The target is a dinitrogenase iron-molybdenum cofactor biosynthesis domain-containing protein from Bacteroidota.

Target sequence: MSKKKLAMPLENGYLAQHFGHSREFAFFEIEDNKIVKEYRQEPPPHAEGTIPRWLVQNQATDILVGGIGPKAIEILYNQGINVYVGVAVDEAVNLALDFINGDLKFGQNYCHH

Starting minibinder sequence: SKPVVKMGDEEFKKFIEDFFEELEEYDESELKELISIFPIIKRLSKVHPKVYDESIEEFKKNGGEELLNKFLKIYDDAQKQ

Predicted starting complex, target first:
């Protein structure tokens, strides 16, 4: 019994470096470690607490980000949402698969070679 | 159960630095948030003890020790409820 909704901010299809400045979020509905739905939405305008509350309204359970401030983490944490910070930049679907497999990579040492 | 917060060394260092900036701008409207954030820092300090210790020492070195001690007393008192 595993139902998750993974969310991540995107910039040009890749994980965004800044939680609050992204214009697009990817959402992956995951059941029993399988992606059963993927969709994209534009977040509301960036303002204090607006994006974290919007993620709660979208029923996100897990958030992947490059960077995020303490106020946003506080809101997400107090709503029971798991937060993964400093995730290595990759395309949304690759990060979702890494998340499912327990293989998330952290840091900026990604090499395309 | 408690949610997961995971981050690397550099992200934890940035997270602590942001916390200290908020603490330096302390007012009562932010005290509740700071108290709510500090348990996250304590959990992460067990995974990243060197980053934590160095960040604490740097804050103290930069003149923040009295402010940090005041916050820790407030935090500790709030946990005894």
């Amino acid at each position: 019994m595993s139902k998750k909704k993974l969310a991540m901010p995107l910039e040009n299809g890749y994980l965004a470096q800044h939680f609050g400045h992204s214009r697009e979020f990817a959402f992956f509905e995951i059941e029993d470690n399988k992606i059963v739905k993927e969709y994209r939405q534009e977040p509301p305008p960036h303002a204090e607490g607006t994006i974290p509350r919007w993620l709660v309204q979208n029923q996100a359970t897990d958030i992947l980000v490059g960077g995020i401030g303490p106020k946003a983490i506080e809101i997400l944490y107090n709503q029971g949402i798991n937060v993964y910070v400093g995730v290595a930049v990759d395309e949304a679907v690759n990060l979702a698969l890494d998340f499912i497999n327990g293989d998330l990579k952290f840091g900026q040492n990604y090499c395309h070679h | 159960s408690k949610p997961v917060v995971k981050m690397g060394d550099e992200e934890f260092k940035k997270f602590i630095e942001d916390f200290f900036e908020e603490l330096e701008e302390y007012d009562e409207s932010e005290l509740k948030e700071l108290i709510s954030i500090f348990p996250i820092i304590k959990r992460l300090s067990k995974v990243h003890p060197k980053v934590y210790d160095e960040s604490i020492e740097e804050f103290k070195k930069n003149g923040g020790e009295e402010l940090l001690n005041k916050f820790l007393k407030i935090y500790d008192d709030a946990q005894k409820q």

Nothing here is measured in a lab: every structure and every outcome is a computer prediction.

In the binder, loop residue P3 rests against target Y77 and G80, and D18 in helix 1 touches target P70. What does P3→S/D18→E do?

The pair is predicted to be harmful, so the starting design stays. S3 hydrogen-bonds to the backbone of target Y77 and I81, and E18 still meets P70, but binder E30 loses its salt bridge to target K71. The new hydrogen bonds may not repay the loss of proline's rigid ring, although neither mutation is tested alone.

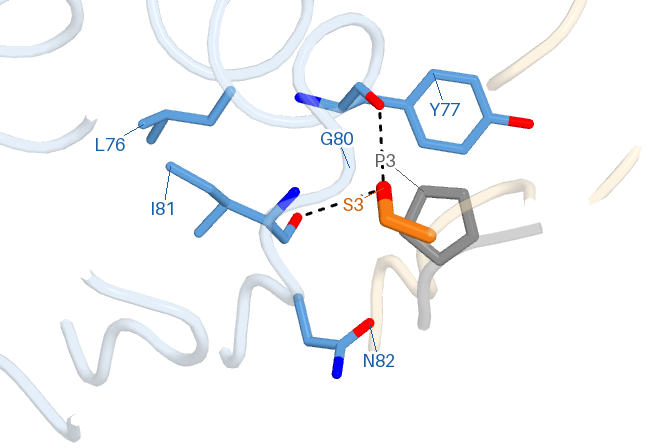
P3→S near target Y77, G80 and I81, with the old side chain in gray, the new one in orange and target residues in blue. Each close-up shows one of several predicted models, with close polar atoms joined by dashes; the text follows the consensus of the predictions, so the two can differ.

Binder V4, in the strand, makes backbone hydrogen bonds to target N82 and V83 and lies against N82 and Y84. How does P3→S/V4→E fare, changing both it and the proline beside target Y77?

The modelled interface deteriorates. S3 bonds to the backbone of target Y77, while E4 keeps the strand's hydrogen bonds but gives up the packing against N82 and Y84. Both mutants so far lack the proline and the salt bridge from binder E30 to target K71, which makes the shared serine a suspect.

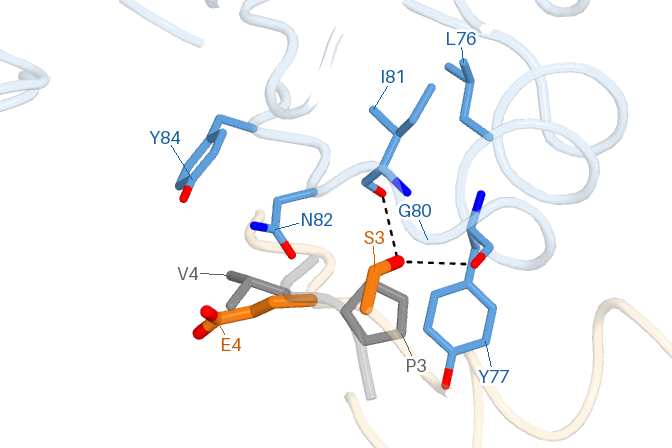
P3→S/V4→E with target Y77, G80, I81, N82 and Y84.

Next along the binder strand, V5 touches target Y77. What happens with V4→E/V5→I, which also replaces the valine beside target N82 and Y84?

This mutant is predicted to be harmless but no better, and it is not kept. E4 retains its backbone bonds and its contact with N82, and the longer I5 reaches target I73 as well as Y77. Position 4 may tolerate change because it works mainly through its backbone, though a gain and a loss could also be cancelling.

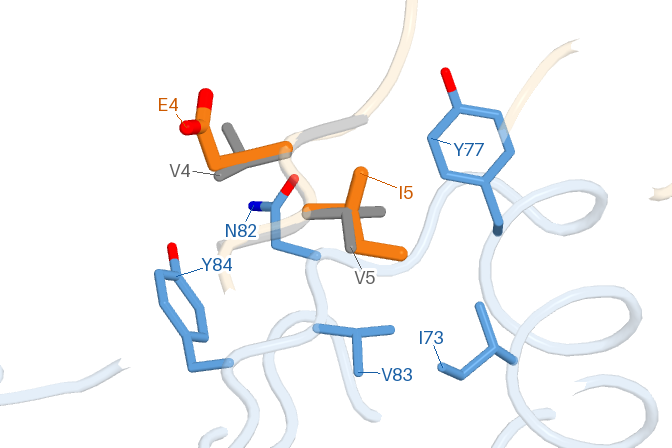
V4→E/V5→I with target I73, Y77, N82 and Y84.

Binder I35, in helix 2, has no lasting contact with the target, whereas V5 leans on target Y77. What comes of V5→I/I35→V?

The modelled interface improves, and this becomes the best design so far. I5 lies against Y77, and V35 still makes no steady contact. Elsewhere, binder Y26 and S36 gain hydrogen bonds to target K71 and E74 respectively, and binder I37 meets K71. Binder E33 no longer sits near the like-charged target E48, though the E30 salt bridge is lost. Helix 2 may settle more favorably, but the credit cannot be divided between the mutations.

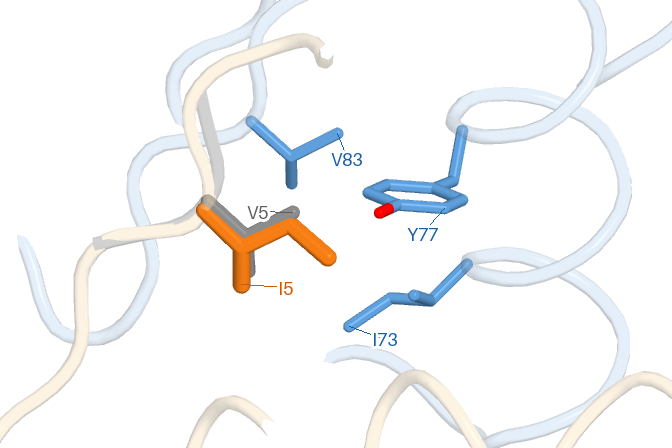
V5→I with target I73, Y77 and V83.

Binder Q79 sits in helix 4 and does not steadily engage the target. Does Q79→M matter?

The modelled interface is essentially unchanged, and Q79 stays. Methionine finds no regular partner on the target either, which probably explains why trading a polar side chain for a nonpolar one has so little effect.

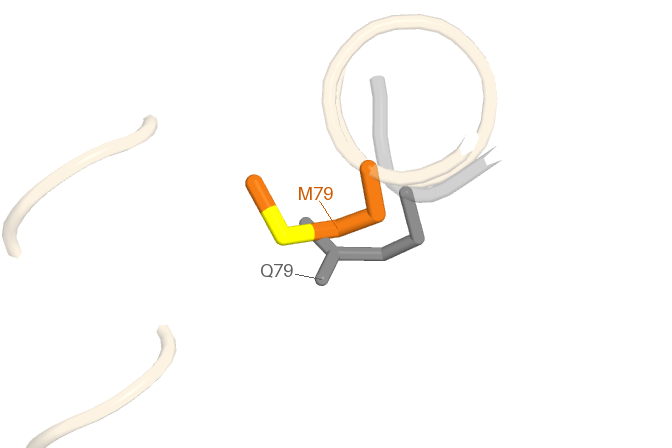
Q79→M, with no target residue near enough to draw.

With I5 and V35 in place, binder P3 still touches target Y77 and G80, and V4 touches target N82 and Y84. What does P3→S/V4→E do in this setting?

It is again predicted to be harmful. S3 contacts Y77 and G80 and bonds to the backbone of target I81, while E4 keeps only its backbone bonds. The repeat suggests a local cost, perhaps a looser loop together with poorer packing along the strand.

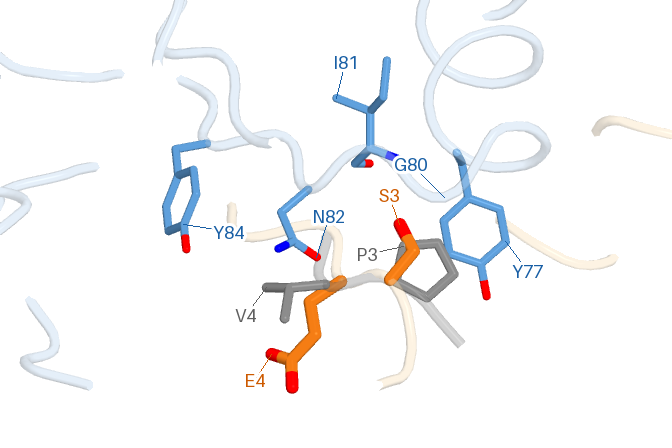
P3→S/V4→E beside target Y77, G80, I81, N82 and Y84.

E11 in binder helix 1 contacts target V85 and G86, and I37 in helix 2 fits against target P70, K71 and E74. What is the effect of E11→Y/I37→R?

The modelled interface deteriorates. Y11 hydrogen-bonds to the backbone of target I68 and touches V85 and H112. R37 forms a salt bridge with E74, but the isoleucine's packing disappears, as does the bond from binder Y26 to target K71. A snug nonpolar fit may be worth more here than an added charge pair, though the tyrosine could also be responsible.

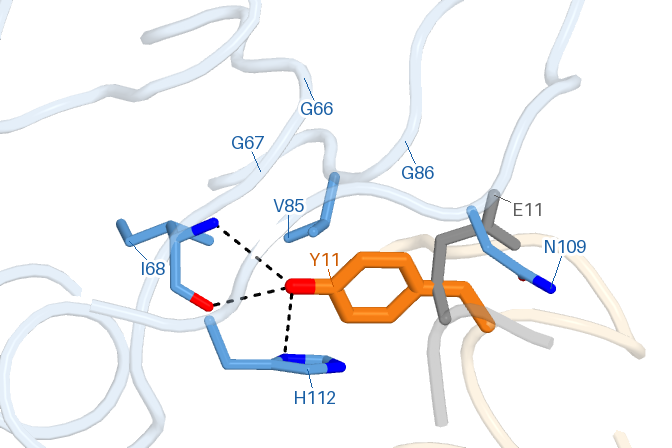
E11→Y with target I68, V85, G86 and H112.

The ring of F15, in binder helix 1, covers target G69, P70 and I73. How does the design respond to F15→V?

The mutation is predicted to be helpful and joins the best design so far. V15 touches P70 only, and binder R43 gains packing against target Y77, while the contact of binder V4 with target Y84 and the bond from binder S36 to target E74 vanish. The contacts alone do not explain the gain. Possibly a smaller side chain lets the helix sit more comfortably against P70.

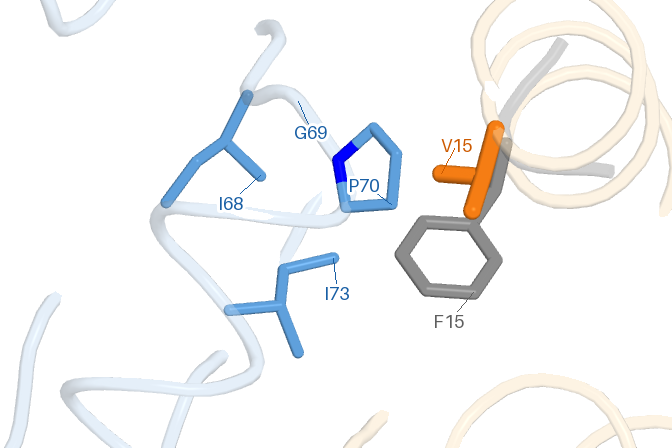
F15→V with target I68, G69, P70 and I73.

Binder K6 pairs its strand backbone with target V83 and V85 and lies against Y84 and F106, while F19 in helix 1 only grazes target P70. What follows from K6→I/F19→L?

This mutant is predicted to be harmful. I6 keeps the same partners and L19 now rests on P70, but binder I37 loses touch with target K71, and binder I40 with target E74. The two contacts lost with F15→V return. A smaller residue at 19 might shift the helices, but its effect cannot be separated from that of replacing the lysine.

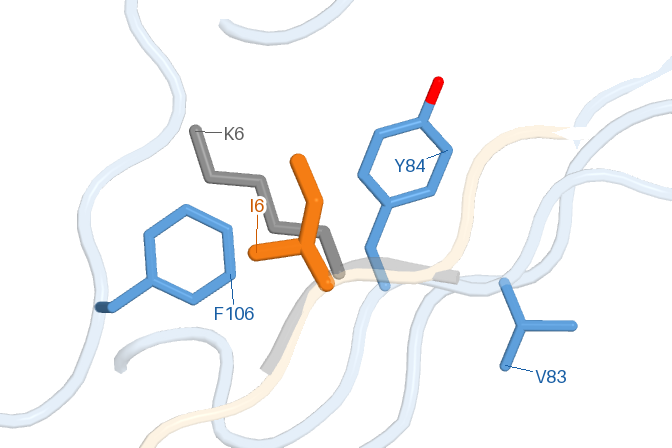
K6→I with target V83, Y84 and F106.

What if binder F19, with its glancing contact on target P70, is changed alone by F19→N?

The modelled interface deteriorates sharply, and the binder can no longer be placed on the target with confidence, so there are no reliable new contacts. Since F19 hardly meets the target, its large nonpolar ring probably supports the binder's own fold, a job for which a small polar asparagine is poorly suited.

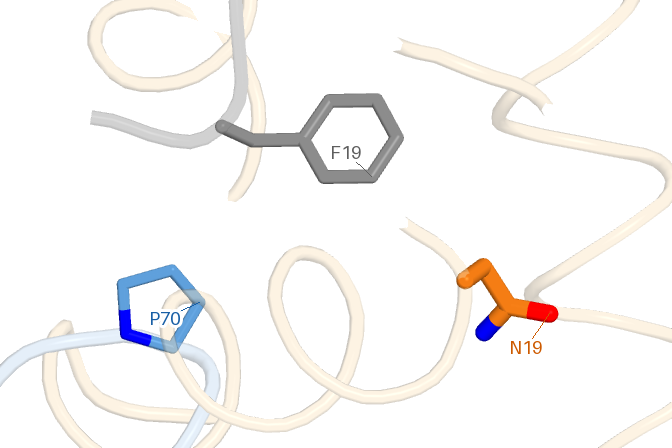
F19→N near target P70, with the mutant overlaid on the earlier design's pose.

Binder P3 sits against target G80 and the aromatic ring of Y77. How does P3→F turn out?

It is predicted to be very harmful. F3 touches the same two residues, so the contacts do not account for the drop. Proline restricts the backbone in a way that neither phenylalanine nor serine can, and that restraint may position the start of the binder strand.

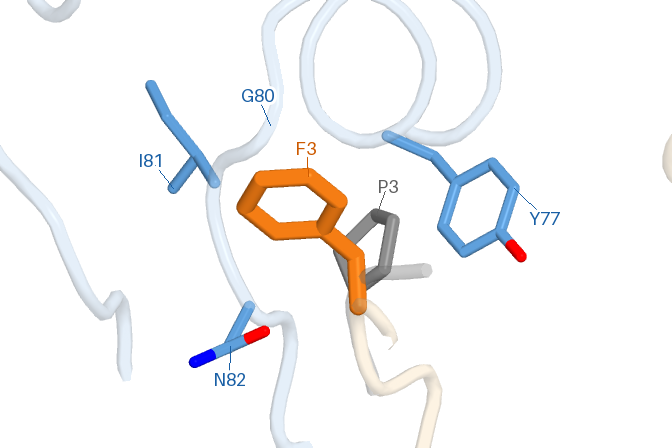
P3→F with target Y77, G80, I81 and N82.

Binder V4 now touches target N82 and bonds through its backbone to N82 and V83, and binder E11 meets target V85 and G86. What does V4→I/E11→S change?

Very little: the pair is predicted to be harmless, and it is not carried forward. I4 reproduces the valine's contacts, and S11 keeps V85 while losing G86. This fits a mainly backbone role for position 4 and suggests that the charge at 11 is dispensable.

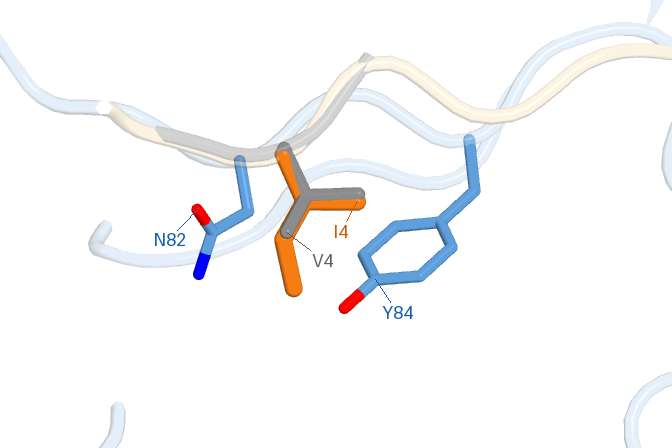
V4→I with target N82 and Y84.

P3→F/V35→I replaces the binder proline next to target Y77 and G80 and restores the original residue at 35, where valine has no stable target contact. What is the result?

The modelled interface deteriorates greatly. F3 again meets Y77 and G80, and I35 gains no steady partner. Added contacts from binder V4 to target Y84 and from binder I40 to target I73 do not compensate. Because P3→F is very harmful alone, it is the likely cause.

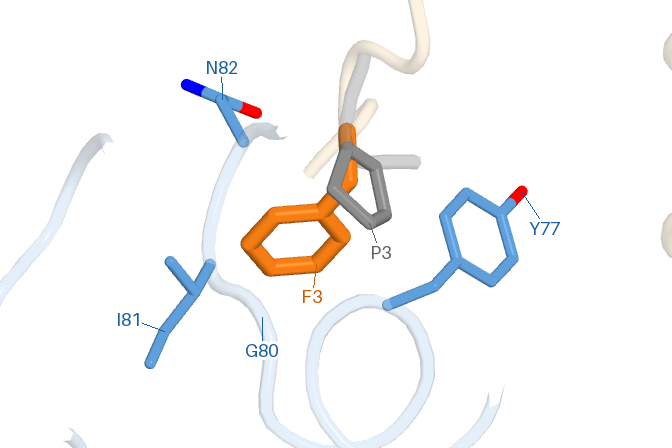
P3→F beside target Y77, G80, I81 and N82.

In binder helix 2, I40 touches target E74 and Y77, and R43 both lies against Y77 and hydrogen-bonds to it. How does I40→L/R43→D compare with the best design so far?

The combination is predicted to be harmful. L40 contacts target I73 and Y77 but leaves E74, and D43 keeps a hydrogen bond to Y77 without the packing. Aspartate may be too short to cover the ring, and it adds negative charge to a helix facing the acidic E74, though leucine's different shape could also contribute.

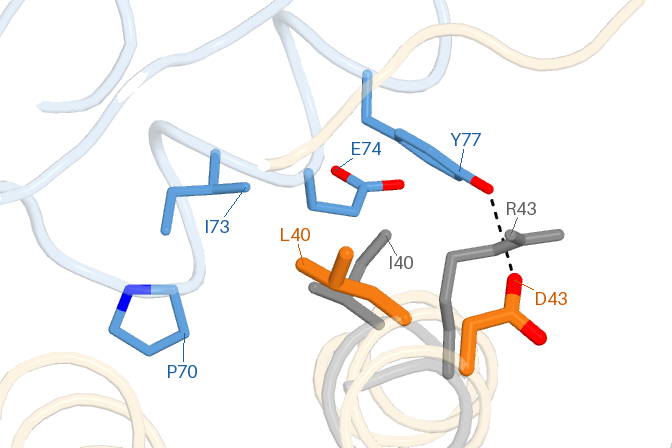
I40→L/R43→D with target P70, I73, E74 and Y77.

Binder I37 nestles among target P70, K71 and E74. What happens when I37→F puts an aromatic ring there?

The modelled interface deteriorates badly. F37 keeps P70 and E74 but loses K71. Although a couple of contacts appear elsewhere, binder I5, V15 and R43 lose their packing against target I73, P70 and Y77 respectively. The ring seems too bulky for this spot and may wedge the surrounding surfaces apart.

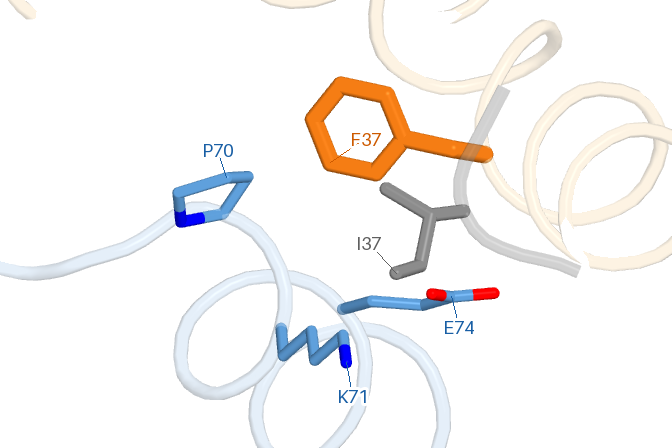
I37→F with target P70, K71 and E74.

In the best design so far, E22 of helix 1 has no consistent partner on the target. What does shortening it with E22→D do?

The mutation is predicted to be harmless, with no advantage, so E22 remains. D22 just brushes target K71, and binder E33 gains contact with that lysine. Keeping the same charge at the edge of the interface probably disturbs little.

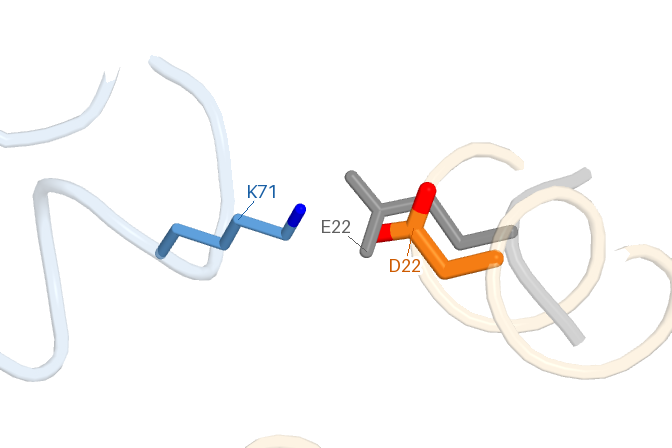
E22→D with target K71.

Binder P3 contacts target Y77 and G80, and binder F19 skims target P70. Where does P3→E/F19→A lead?

This mutant is predicted to be severely harmful, and no trustworthy arrangement of the complex emerges. It removes both the loop's proline and the ring suspected of supporting the fold. Each position has been sensitive when changed alone, so either mutation or both could be responsible.

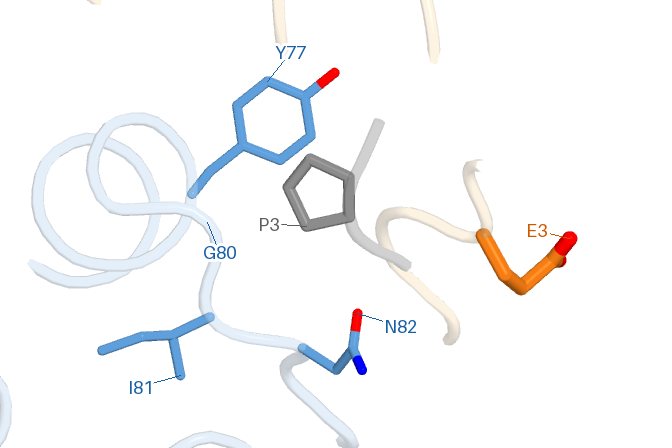
P3→E near target Y77, G80, I81 and N82, with the mutant superimposed on the earlier design's pose.

Binder D18 touches target P70, while binder R43 packs and hydrogen-bonds with target Y77. What is the outcome of D18→E/R43→K?

The modelled interface improves, and both mutations are kept. E18 stays on P70, K43 lies against Y77 without the hydrogen bond, and binder E33 gains contact with target K71. Taken with the aspartate tried at 43, this suggests that a long side chain along the tyrosine ring matters more than a bond to it, although neither mutation is isolated.

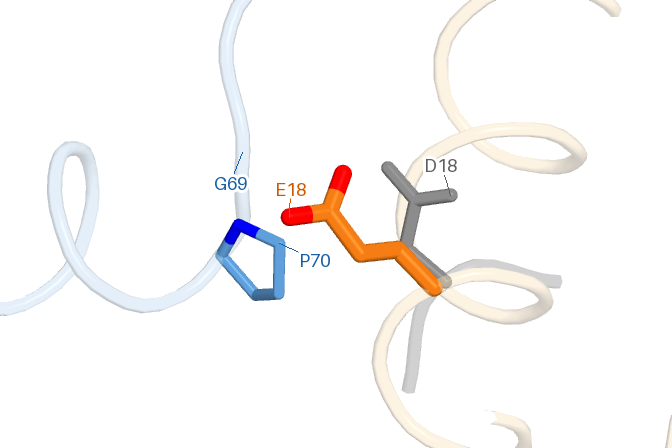
D18→E with target G69 and P70.

The best design overall carries V5→I/F15→V/D18→E/I35→V/R43→K. Its interface is confidently modelled and is predicted to be far better than that of the starting design.

Final sequence: SKPVIKMGDEEFKKVIEEFFEELEEYDESELKELVSIFPIIKKLSKVHPKVYDESIEEFKKNGGEELLNKFLKIYDDAQKQ

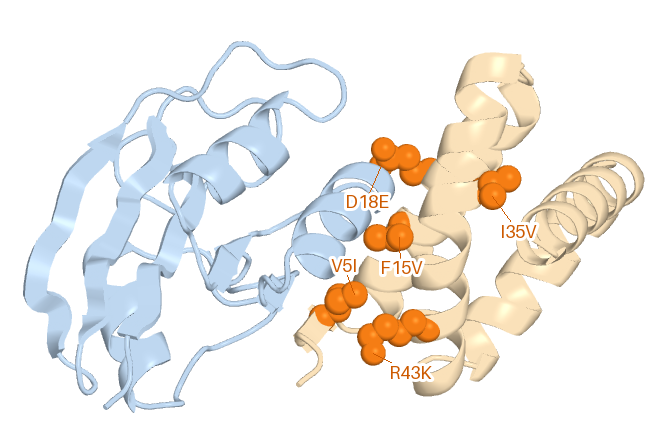
The final complex, with the target in pale blue, the binder in pale orange and the side chains that differ from the start as orange spheres.

For this target, the predictions favor a binder strand whose backbone at positions 4 and 6 pairs with target V83 and V85, preceded by proline at 3. They also favor aliphatic side chains of modest size along the target helix that bears P70, I73, E74 and Y77: isoleucine at binder positions 5, 37 and 40, and valine in preference to phenylalanine at 15. Around these, binder E18 meets target P70, K43 covers target Y77, and E33 forms a salt bridge with target K71. The support for I5 and V35, and for E18 and K43, comes only from paired mutations.

Binder positions 4, 11, 22 and 79 accept some substitutions without predicted gain. The predictions argue against replacing P3, shrinking F19 even though it scarcely meets the target, or putting a bulky ring at 37. With less certainty, they also disfavor giving up close packing for a polar contact, as with arginine at 37 or aspartate at 43.